The target was a bacterial ATP-dependent 6-phosphofructokinase, the glycolytic enzyme that phosphorylates fructose 6-phosphate. The site consisted of an exposed β-strand edge, a neighbouring helix and the loops around them.

Target sequence: MKRLAVLTSGGDCSGMNAAIRGVVRGALVHGVEVIGIHKGYKGLIEGQWERLTTRSVSGMLQRGGTFLQSARCREMLEPAGQQRAVANLATAGIEGVVVIGGDGSLRGALALHRLGVPVIGVPASIDNDLPFTDMSLGVDTALNNIIHAVDCLKDTASSHDRTFVVETMGRNCGYLAVTSAIACGAEFALIPEVPFDLEQICRVLRQRFTEGRDNSLLMVAEGAGRAQEIADLIKDSIGFETRIMVLGHYQRGGAPSVFDRLLAARFGVAAVELLLDGAAGKMIGLSCGKLTTSDLETVATAGRRPIDESILALASVLGH

Starting minibinder, 64 residues: MRLILEDGGLRIYMEDDDDNIIIIMMNSEGNPLVELIVRVDNNGENIKEALEIMKKLFRHLVRS

The two are predicted to dock like this:
């Protein structure tokens, strides 16, 4: 293999630049050229790319987001767009592609694989909802951002506030909400995977207040409900003053954590080594501290990663 | 909505109504990063605390 490409697709997350750096430096150690494709699959179809060198990724380890950028590309959903992408790869002499992104990006990688393009997927999604990996890139950094925001909220709270309601990302997966709830000492984590009873929650909150607790924290995944609506129901039911924080793209931002920098380096280098060893149509994952591989076909059909029941049990024990 | 702070492509806006103070941090693309909602109070302490929180979050992002 003389030349491979790397692209990032989907929502930005911290650790993408670090992963690109891992790909570039890993490939150059083996004398393999790296083509950086701009704007994900759109740049692939339009021929928007550049050769990357060690200098291209200098200082990228700590930078959030992706300097290659990403963009929506509906053409990649159609066979004609996919065939154009394959033709462009062939014309450029690109013998393999590393795709960094979430579920939609990895489905695009599967489409290339089915057309005979060697691809390796690197999971990057703050929802942490991809199967066959304990962690995706950006998840640890997002959790640290959530915890920082909650700590700021609690440290500046007045004595009049009895309830904090914090909304995290997670339309279909409550991983951020439940994990951050444990780390912030939240009384409740409301997630789309588990039904909840607000009337019962309000009874618990009132009882804990009468037992001398100063205030309470609810972490709410956006898929479980809107923080404003939940806060309004709490106020109407038990009269507690509420402070509401809706975390939007704040969760995606900032420099990658130590964990995400290391994971990005491991994933990026391993993706190159897999391509050089003749592997294709795989996603890299993390399992019990070790790197694993899974078939992209299997990843695409397995559905969302379930939340570990032991984490749900831990959140329940600590919320008391 | 009133602009309170702008630096590095990040903007903080504030709006108050009769009951609540709403503070929103946005990026240069117009995406909301954080929204903080607190109750209006007579002595302005809630506004002061809310601005302090949002400025801490702002500094955390720009330090990155």
């Amino acid at each position: 293999m003389k030349r491979l490409a790397v692209l990032t697709s989907g929502g930005d997350c911290s650790g993408m630049n670090a992963a690109i750096r891992g790909v570039v430096r890993g490939a150059l150690v083996h004398g393999v050229e790296v083509i950086g494709i701009h704007k994900g699959y759109k740049g692939l179809i339009e021929g928007q790319w550049e050769r990357l060198t060690t200098r291209s990724v200098s200082g990228m380890l700590q930078r959030g987001g992706t300097f290659l950028q990403s963009a929506r590309c509906r053409e990649m959903l159609e066979p004609a767009g996919q065939q154009r992408a394959v033709a462009n790869l062939a014309t450029a002499g690109i013998e393999g592609v590393v795709v960094i992104g979430g579920d939609g990006s990895l489905r695009g990688a599967l489409a290339l694989h089915r057309l005979g393009v060697p691809v390796i997927g690197v999971p990057a999604s703050i929802d942490n909802d991809l199967p066959f990996t304990d962690m995706s890139l950006g998840v640890d950094t997002a959790l640290n951002n959530i915890i920082h925001a909650v700590d700021c909220l609690k440290d500046t709270a007045s004595s009049h506030d009895r309830t904090f309601v914090v909304e995290t990302m997670g339309r279909n997966c409550g991983y951020l909400a439940v994990t951050s709830a444990i780390a912030c000492g939240a009384e409740f984590a409301l997630i789309p995977e588990v039904p909840f009873d607000l009337e019962q929650i309000c009874r618990v909150l009132r009882q804990r207040f009468t037992e001398g607790r100063d205030n309470s924290l609810l972490m709410v995944a956006e898929g479980a409900g809107r923080a404003q609506e939940i806060a309004d129901l709490i106020k109407d039911s038990i009269g507690f003053e509420t402070r509401i924080m809706v975390l939007g793209h704040y969760q995606r931002g900032g420099a990658p954590s130590v964990f995400d920098r290391l994971l990005a380096a491991r994933f990026g280098v391993a993706a190159v080594e897999l391509l050089l060893d003749g592997a294709a149509g795989k996603m890299i994952g993390l399992s019990c501290g070790k790197l694993t591989t899974s078939d992209l076909e299997t990843v695409a059909t397995a559905g969302r990663r379930p939340i570990d029941e032991s984490i749900l049990a831990l959140a329940s024990v600590l919320g008391h | 909505m009133r602009l309170i702070l702008e630096d590095g492509g990040l903007r903080i806006y504030m709006e108050d109504d009769d009951d609540n103070i709403i503070i929103i941090m946005m990026n240069s693309e117009g995406n909301p990063l954080v929204e903080l909602i607190v109750r209006v109070d007579n002595n302005g302490e809630n506004i002061k605390e809310a601005l302090e929180i949002m400025k801490k979050l702002f500094r955390h992002l720009v330090r990155s």

Nothing here was measured: the structures and all effects on binding are a prediction model's guesses, presumably reasonable ones.

At the start, the binder's fourth strand paired with the target's edge, with L33, E35 and I37 making backbone hydrogen bonds along the target stretch from I244 to Y250. The binder's helix laid I53 and L57 around target C152, while its E49 formed a salt bridge with target R243. Each candidate was made from the incumbent, the best design so far, and compared with it.

The first candidate, L36F with E49D, was about as likely to bind as the start, by the model. The larger strand residue reached beyond target M245 to L153, R243 and I244. The shorter helix acid kept its salt bridge but let go of target T156 and S158, and some backbone pairing was lost nearby. Neither substitution was kept.

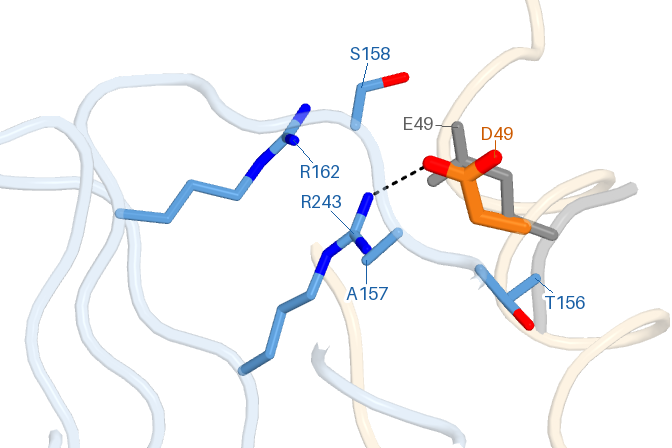
E49D is shown near target T156, S158 and R243, with the old side chain gray, the new one orange and target residues blue. Here and below, any dashes link polar atoms that lie close in one sampled model; a bond that most other predictions lack is treated as absent in the text.

N31R with V38I also left the predicted chance of binding about level. The loop arginine added a hydrogen bond to target H249, while isoleucine on the strand rested against target R243 as valine had.

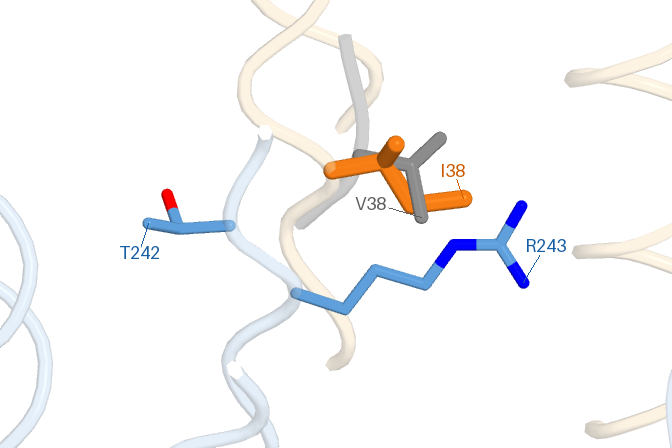
V38I is shown beside target T242 and R243.

I37S and V38L together made no real difference to modelled binding. Serine preserved both the backbone bond and the contact with target I244, and leucine still met R243. Because strand pairing uses the main chain, it can plausibly survive a smaller side chain.

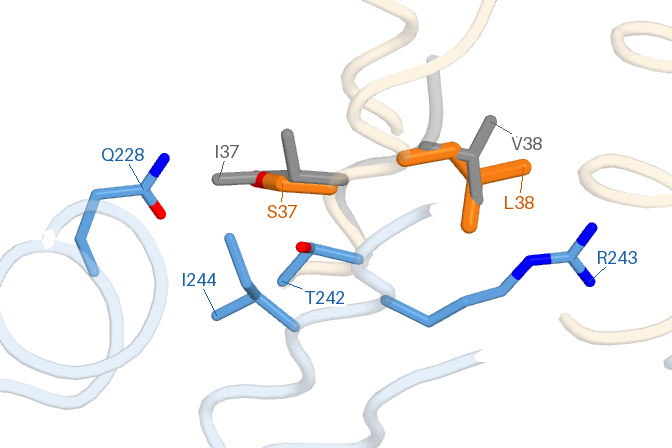
I37S and V38L appear with target Q228, T242, R243 and I244.

N31Q with N42D made the binder more likely to bind, by the model, and this candidate became the incumbent. The contacts did not explain why. Both positions lay in loops: Q31 only grazed target H249, which asparagine had rested against, and position 42 had no lasting contact before or after.

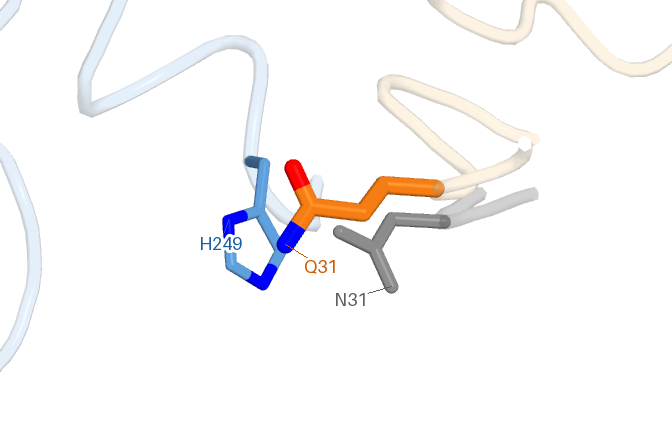
N31Q is shown next to target H249.

With N46R and L57G, both in the helix, predicted binding became far less likely. In the incumbent, N46 hydrogen-bonded to target R162, E241 and R243; arginine instead paired with D161 and brought positive charge close to R243. Glycine removed the leucine that covered target A149, C152 and Y250, and it also tends to destabilize helices. Either substitution could have done the damage.

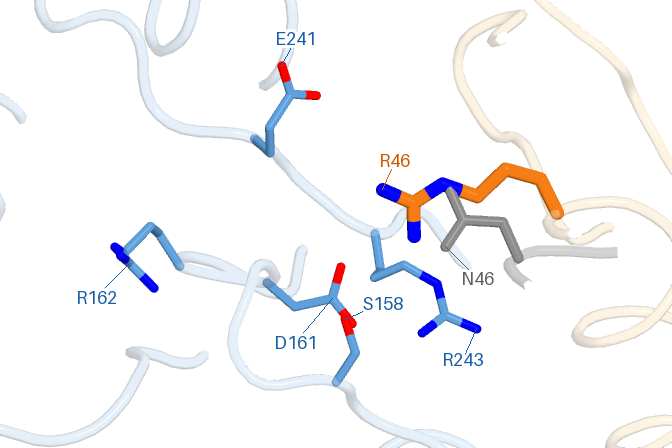
N46R is shown among target D161, R162, E241 and R243.

K56R with L57I roughly matched the incumbent's modelled likelihood of binding. Arginine stayed against target C152 and added a salt bridge to D155. Isoleucine covered the same patch as leucine, suggesting that another aliphatic side chain could serve there.

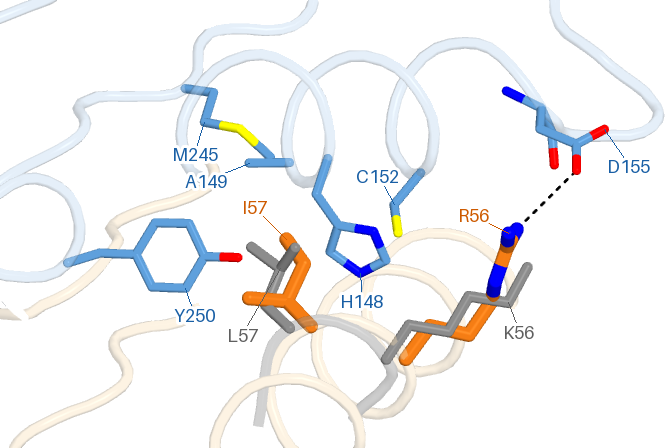
L57I and K56R appear with target A149, C152, D155 and Y250.

The strand substitutions L33I and V38Y left the design no more or less likely to bind in the prediction. I33 retained the backbone bonds to target G248, H249 and Y250, and tyrosine, like the smaller residues before it, lay against target R243.

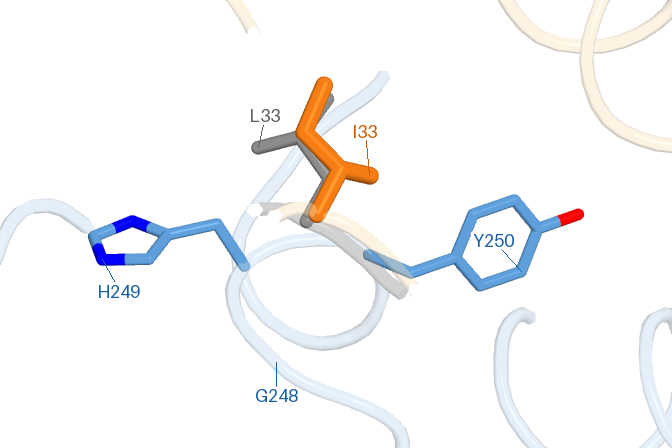
L33I is shown with target G248, H249 and Y250.

The model judged N46A with K56R less likely to bind. Alanine could not make the hydrogen bonds of N46, and binder E49 lost its bonds to target S158, although R56 again reached D155. Since K56R had been tolerated earlier, suspicion fell on N46A, though it was never tested alone.

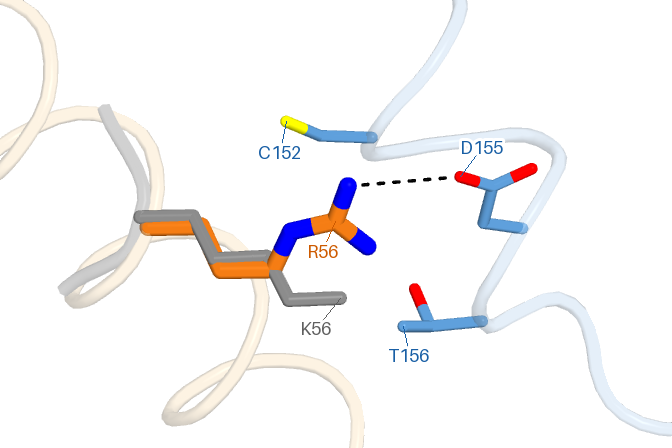
K56R is shown beside target C152, D155 and T156.

For N46Q with E49D, the computed prospect of binding was essentially unchanged. Q46 made no persistent contact, and D49 touched target T156 in place of the bonds to S158 and R243. Losing the hydrogen bonds of N46 was therefore not a sufficient explanation for the alanine result.

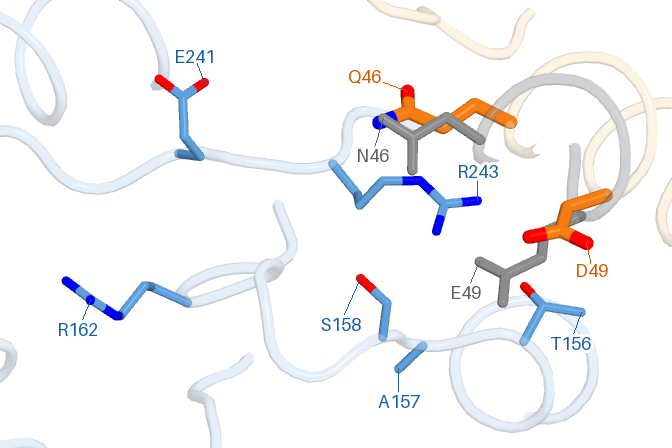
E49D and N46Q appear with target T156, S158, R162, E241 and R243.

K56W with H60K lowered the predicted likelihood of binding. These helix positions still touched target C152 and H148 respectively, so the contacts offered little explanation. A bulky ring may have suited the surroundings of target D155 less well than a flexible cation, but the new lysine could equally have been responsible.

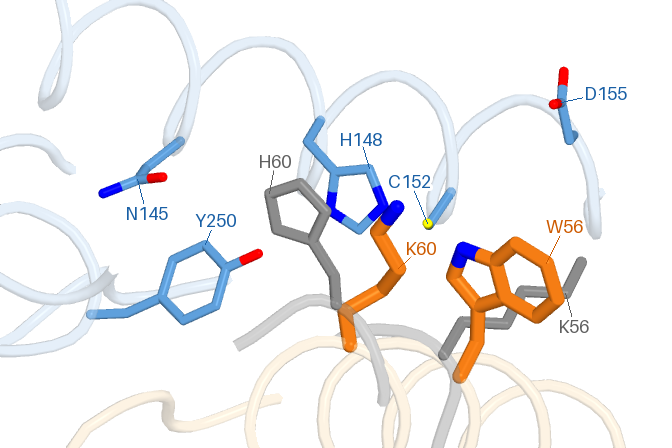
K56W and H60K are shown with target H148, C152, D155 and Y250.

Q31N with V34W gave a candidate less likely to bind, according to the model. The restored asparagine settled against target H249 again. On the strand, valine had touched target M245, L247 and Y250, whereas tryptophan kept only Y250, and binder L36 also came away from M245. The ring was perhaps too large, although the reversion at 31 confounded that reading.

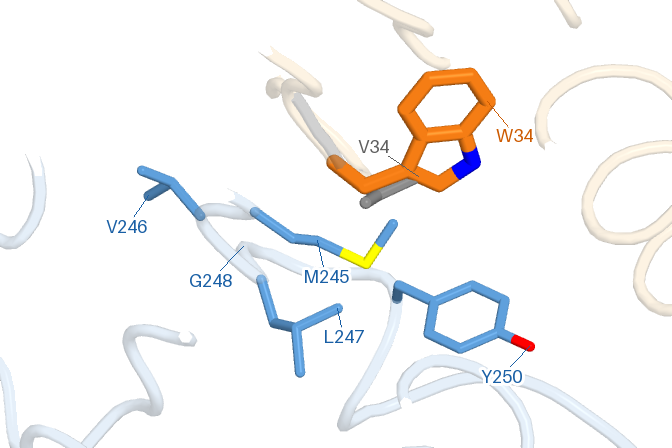
V34W is shown near target M245, L247 and Y250.

Binding was predicted to be less likely with E49I and K56I. I49 exchanged the salt bridge to target R243 and hydrogen bonds to S158 for simple packing against T156 and R243, while I56 remained on C152. This polar margin of the site may prefer charged partners, even though the salt bridge itself had proved dispensable.

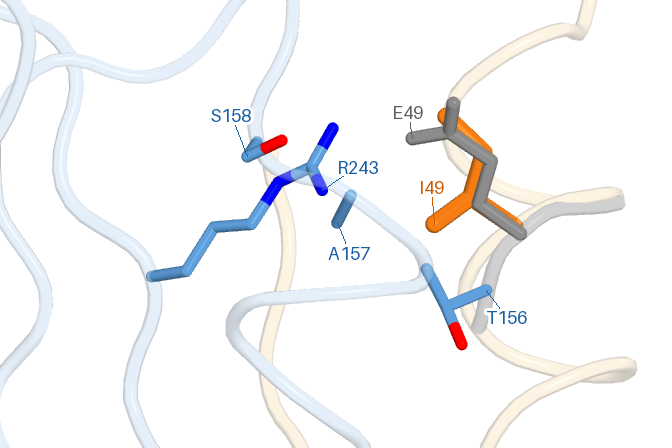
E49I is shown with target T156, A157, S158 and R243.

Combining L33I and K56R left the modelled odds of binding where they were. The strand pairing held, and the added salt bridge to target D155 again brought no evident benefit.

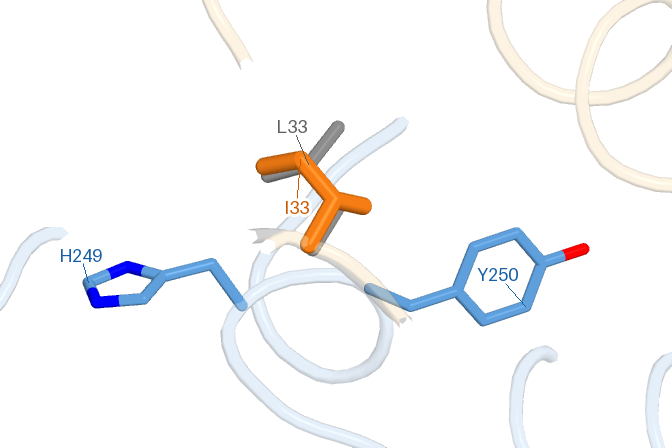
L33I appears beside target H249 and Y250.

P32V with L61Y was more likely to bind, by the model, and became the incumbent, carrying N31Q and N42D forward. The loop proline had only brushed target G248 and H249. Valine, which has the backbone NH that proline lacks, made a main-chain bond to H249, while binder L33 lost its own. In the helix, Y61 kept leucine's contact with target Y250 but not G253, and neighbouring H60 gained a hydrogen bond to Y250. A better fit around these two target rings seemed plausible, but neither substitution could be credited alone.

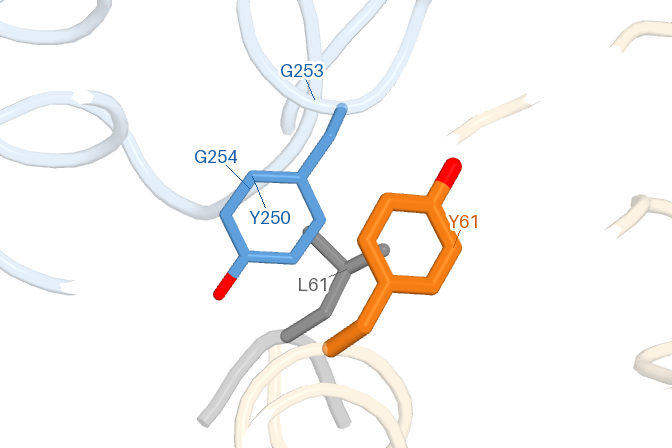
L61Y is shown with target Y250, G253 and G254.

Against this incumbent, V34Y with E35W reduced the computed chance of binding. W35 kept its backbone bond to target V246 and added packing there. Y34 held target L247 but lost M245 and Y250, and binder L36 again left M245. The resemblance to V34W suggested that position 34 accommodated large aromatics poorly.

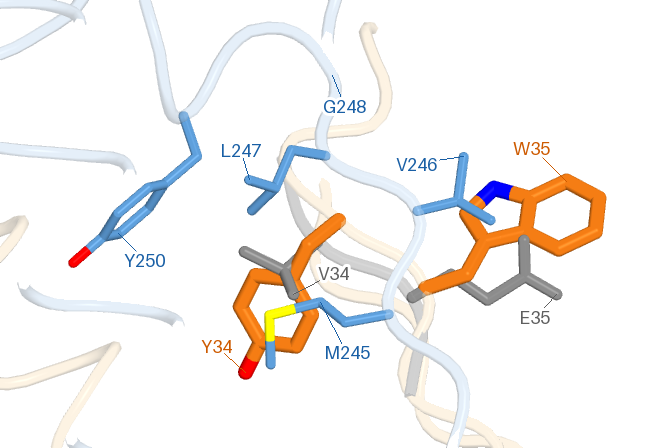
V34Y and E35W appear with target M245, V246, L247 and Y250.

E35Q with R39E was predicted to be about as likely to bind as the incumbent. Q35 preserved the strand pairing. Reversing the charge at 39 replaced a like-charge encounter with target K235 by a salt bridge, but put the new acid near target E241, so the effects may have cancelled.

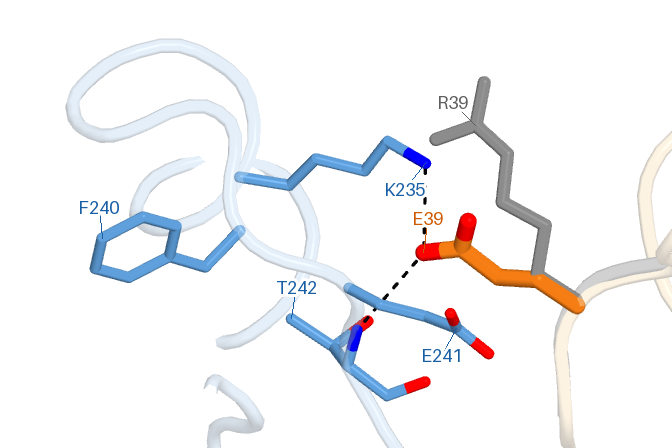
R39E is shown among target K235, F240, E241 and T242.

L57R with Y61F made binding far less likely in the model. Both side chains kept their predecessors' target neighbours, but binder H60 lost its hold on target H148 and Y250. Placing a charge on the largely nonpolar patch of A149, C152 and Y250 was the likelier cause, though removing the tyrosine hydroxyl may have contributed.

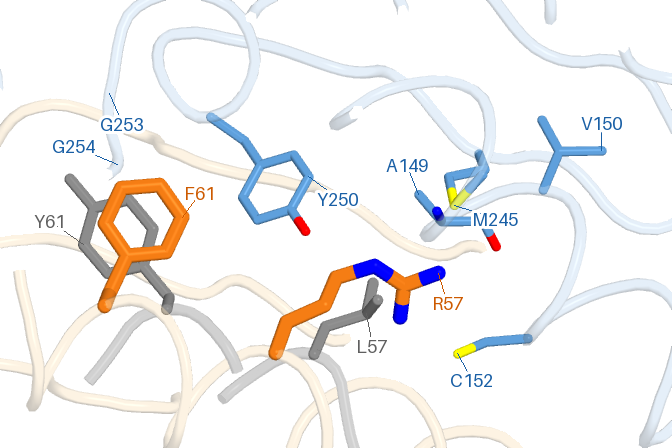
L57R and Y61F appear with target A149, C152, M245 and Y250.

The best design overall carried N31Q, P32V, N42D and L61Y. It was predicted to be more likely to bind than the start, and its interface was modelled with confidence.

Final sequence: MRLILEDGGLRIYMEDDDDNIIIIMMNSEGQVLVELIVRVDDNGENIKEALEIMKKLFRHYVRS

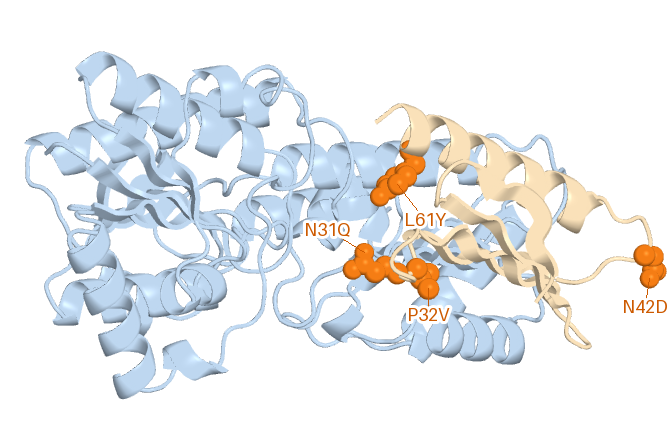
The whole final complex is shown with the target pale blue, the binder pale orange and side chains that differ from the start as orange spheres.

Taken together, the predictions favored a binder whose residues 32 to 37 paired through their backbone with the target's edge, beside a helix covering target A149, C152 and Y250. Because substitutions came in pairs, the preferences at single positions remain inferences. The clearest were a compact hydrophobic residue at binder position 34 and leucine or isoleucine at 57, alongside the unvaried I53. Near target H249 and Y250, the model preferred V32 together with Y61, with H60 retained; it also preferred Q31 with D42, for unclear reasons.

Along the helix's polar margin, the predictions were compatible with an amide at 46, an acid at 49 and lysine or arginine at 56. Strand position 38 tolerated a range of sizes, and extra peripheral salt bridges brought no evident gain. The choices to avoid, by the model, were large aromatics at 34, glycine or arginine at 57 and, more tentatively, nonpolar replacements at 46, 49 and 56.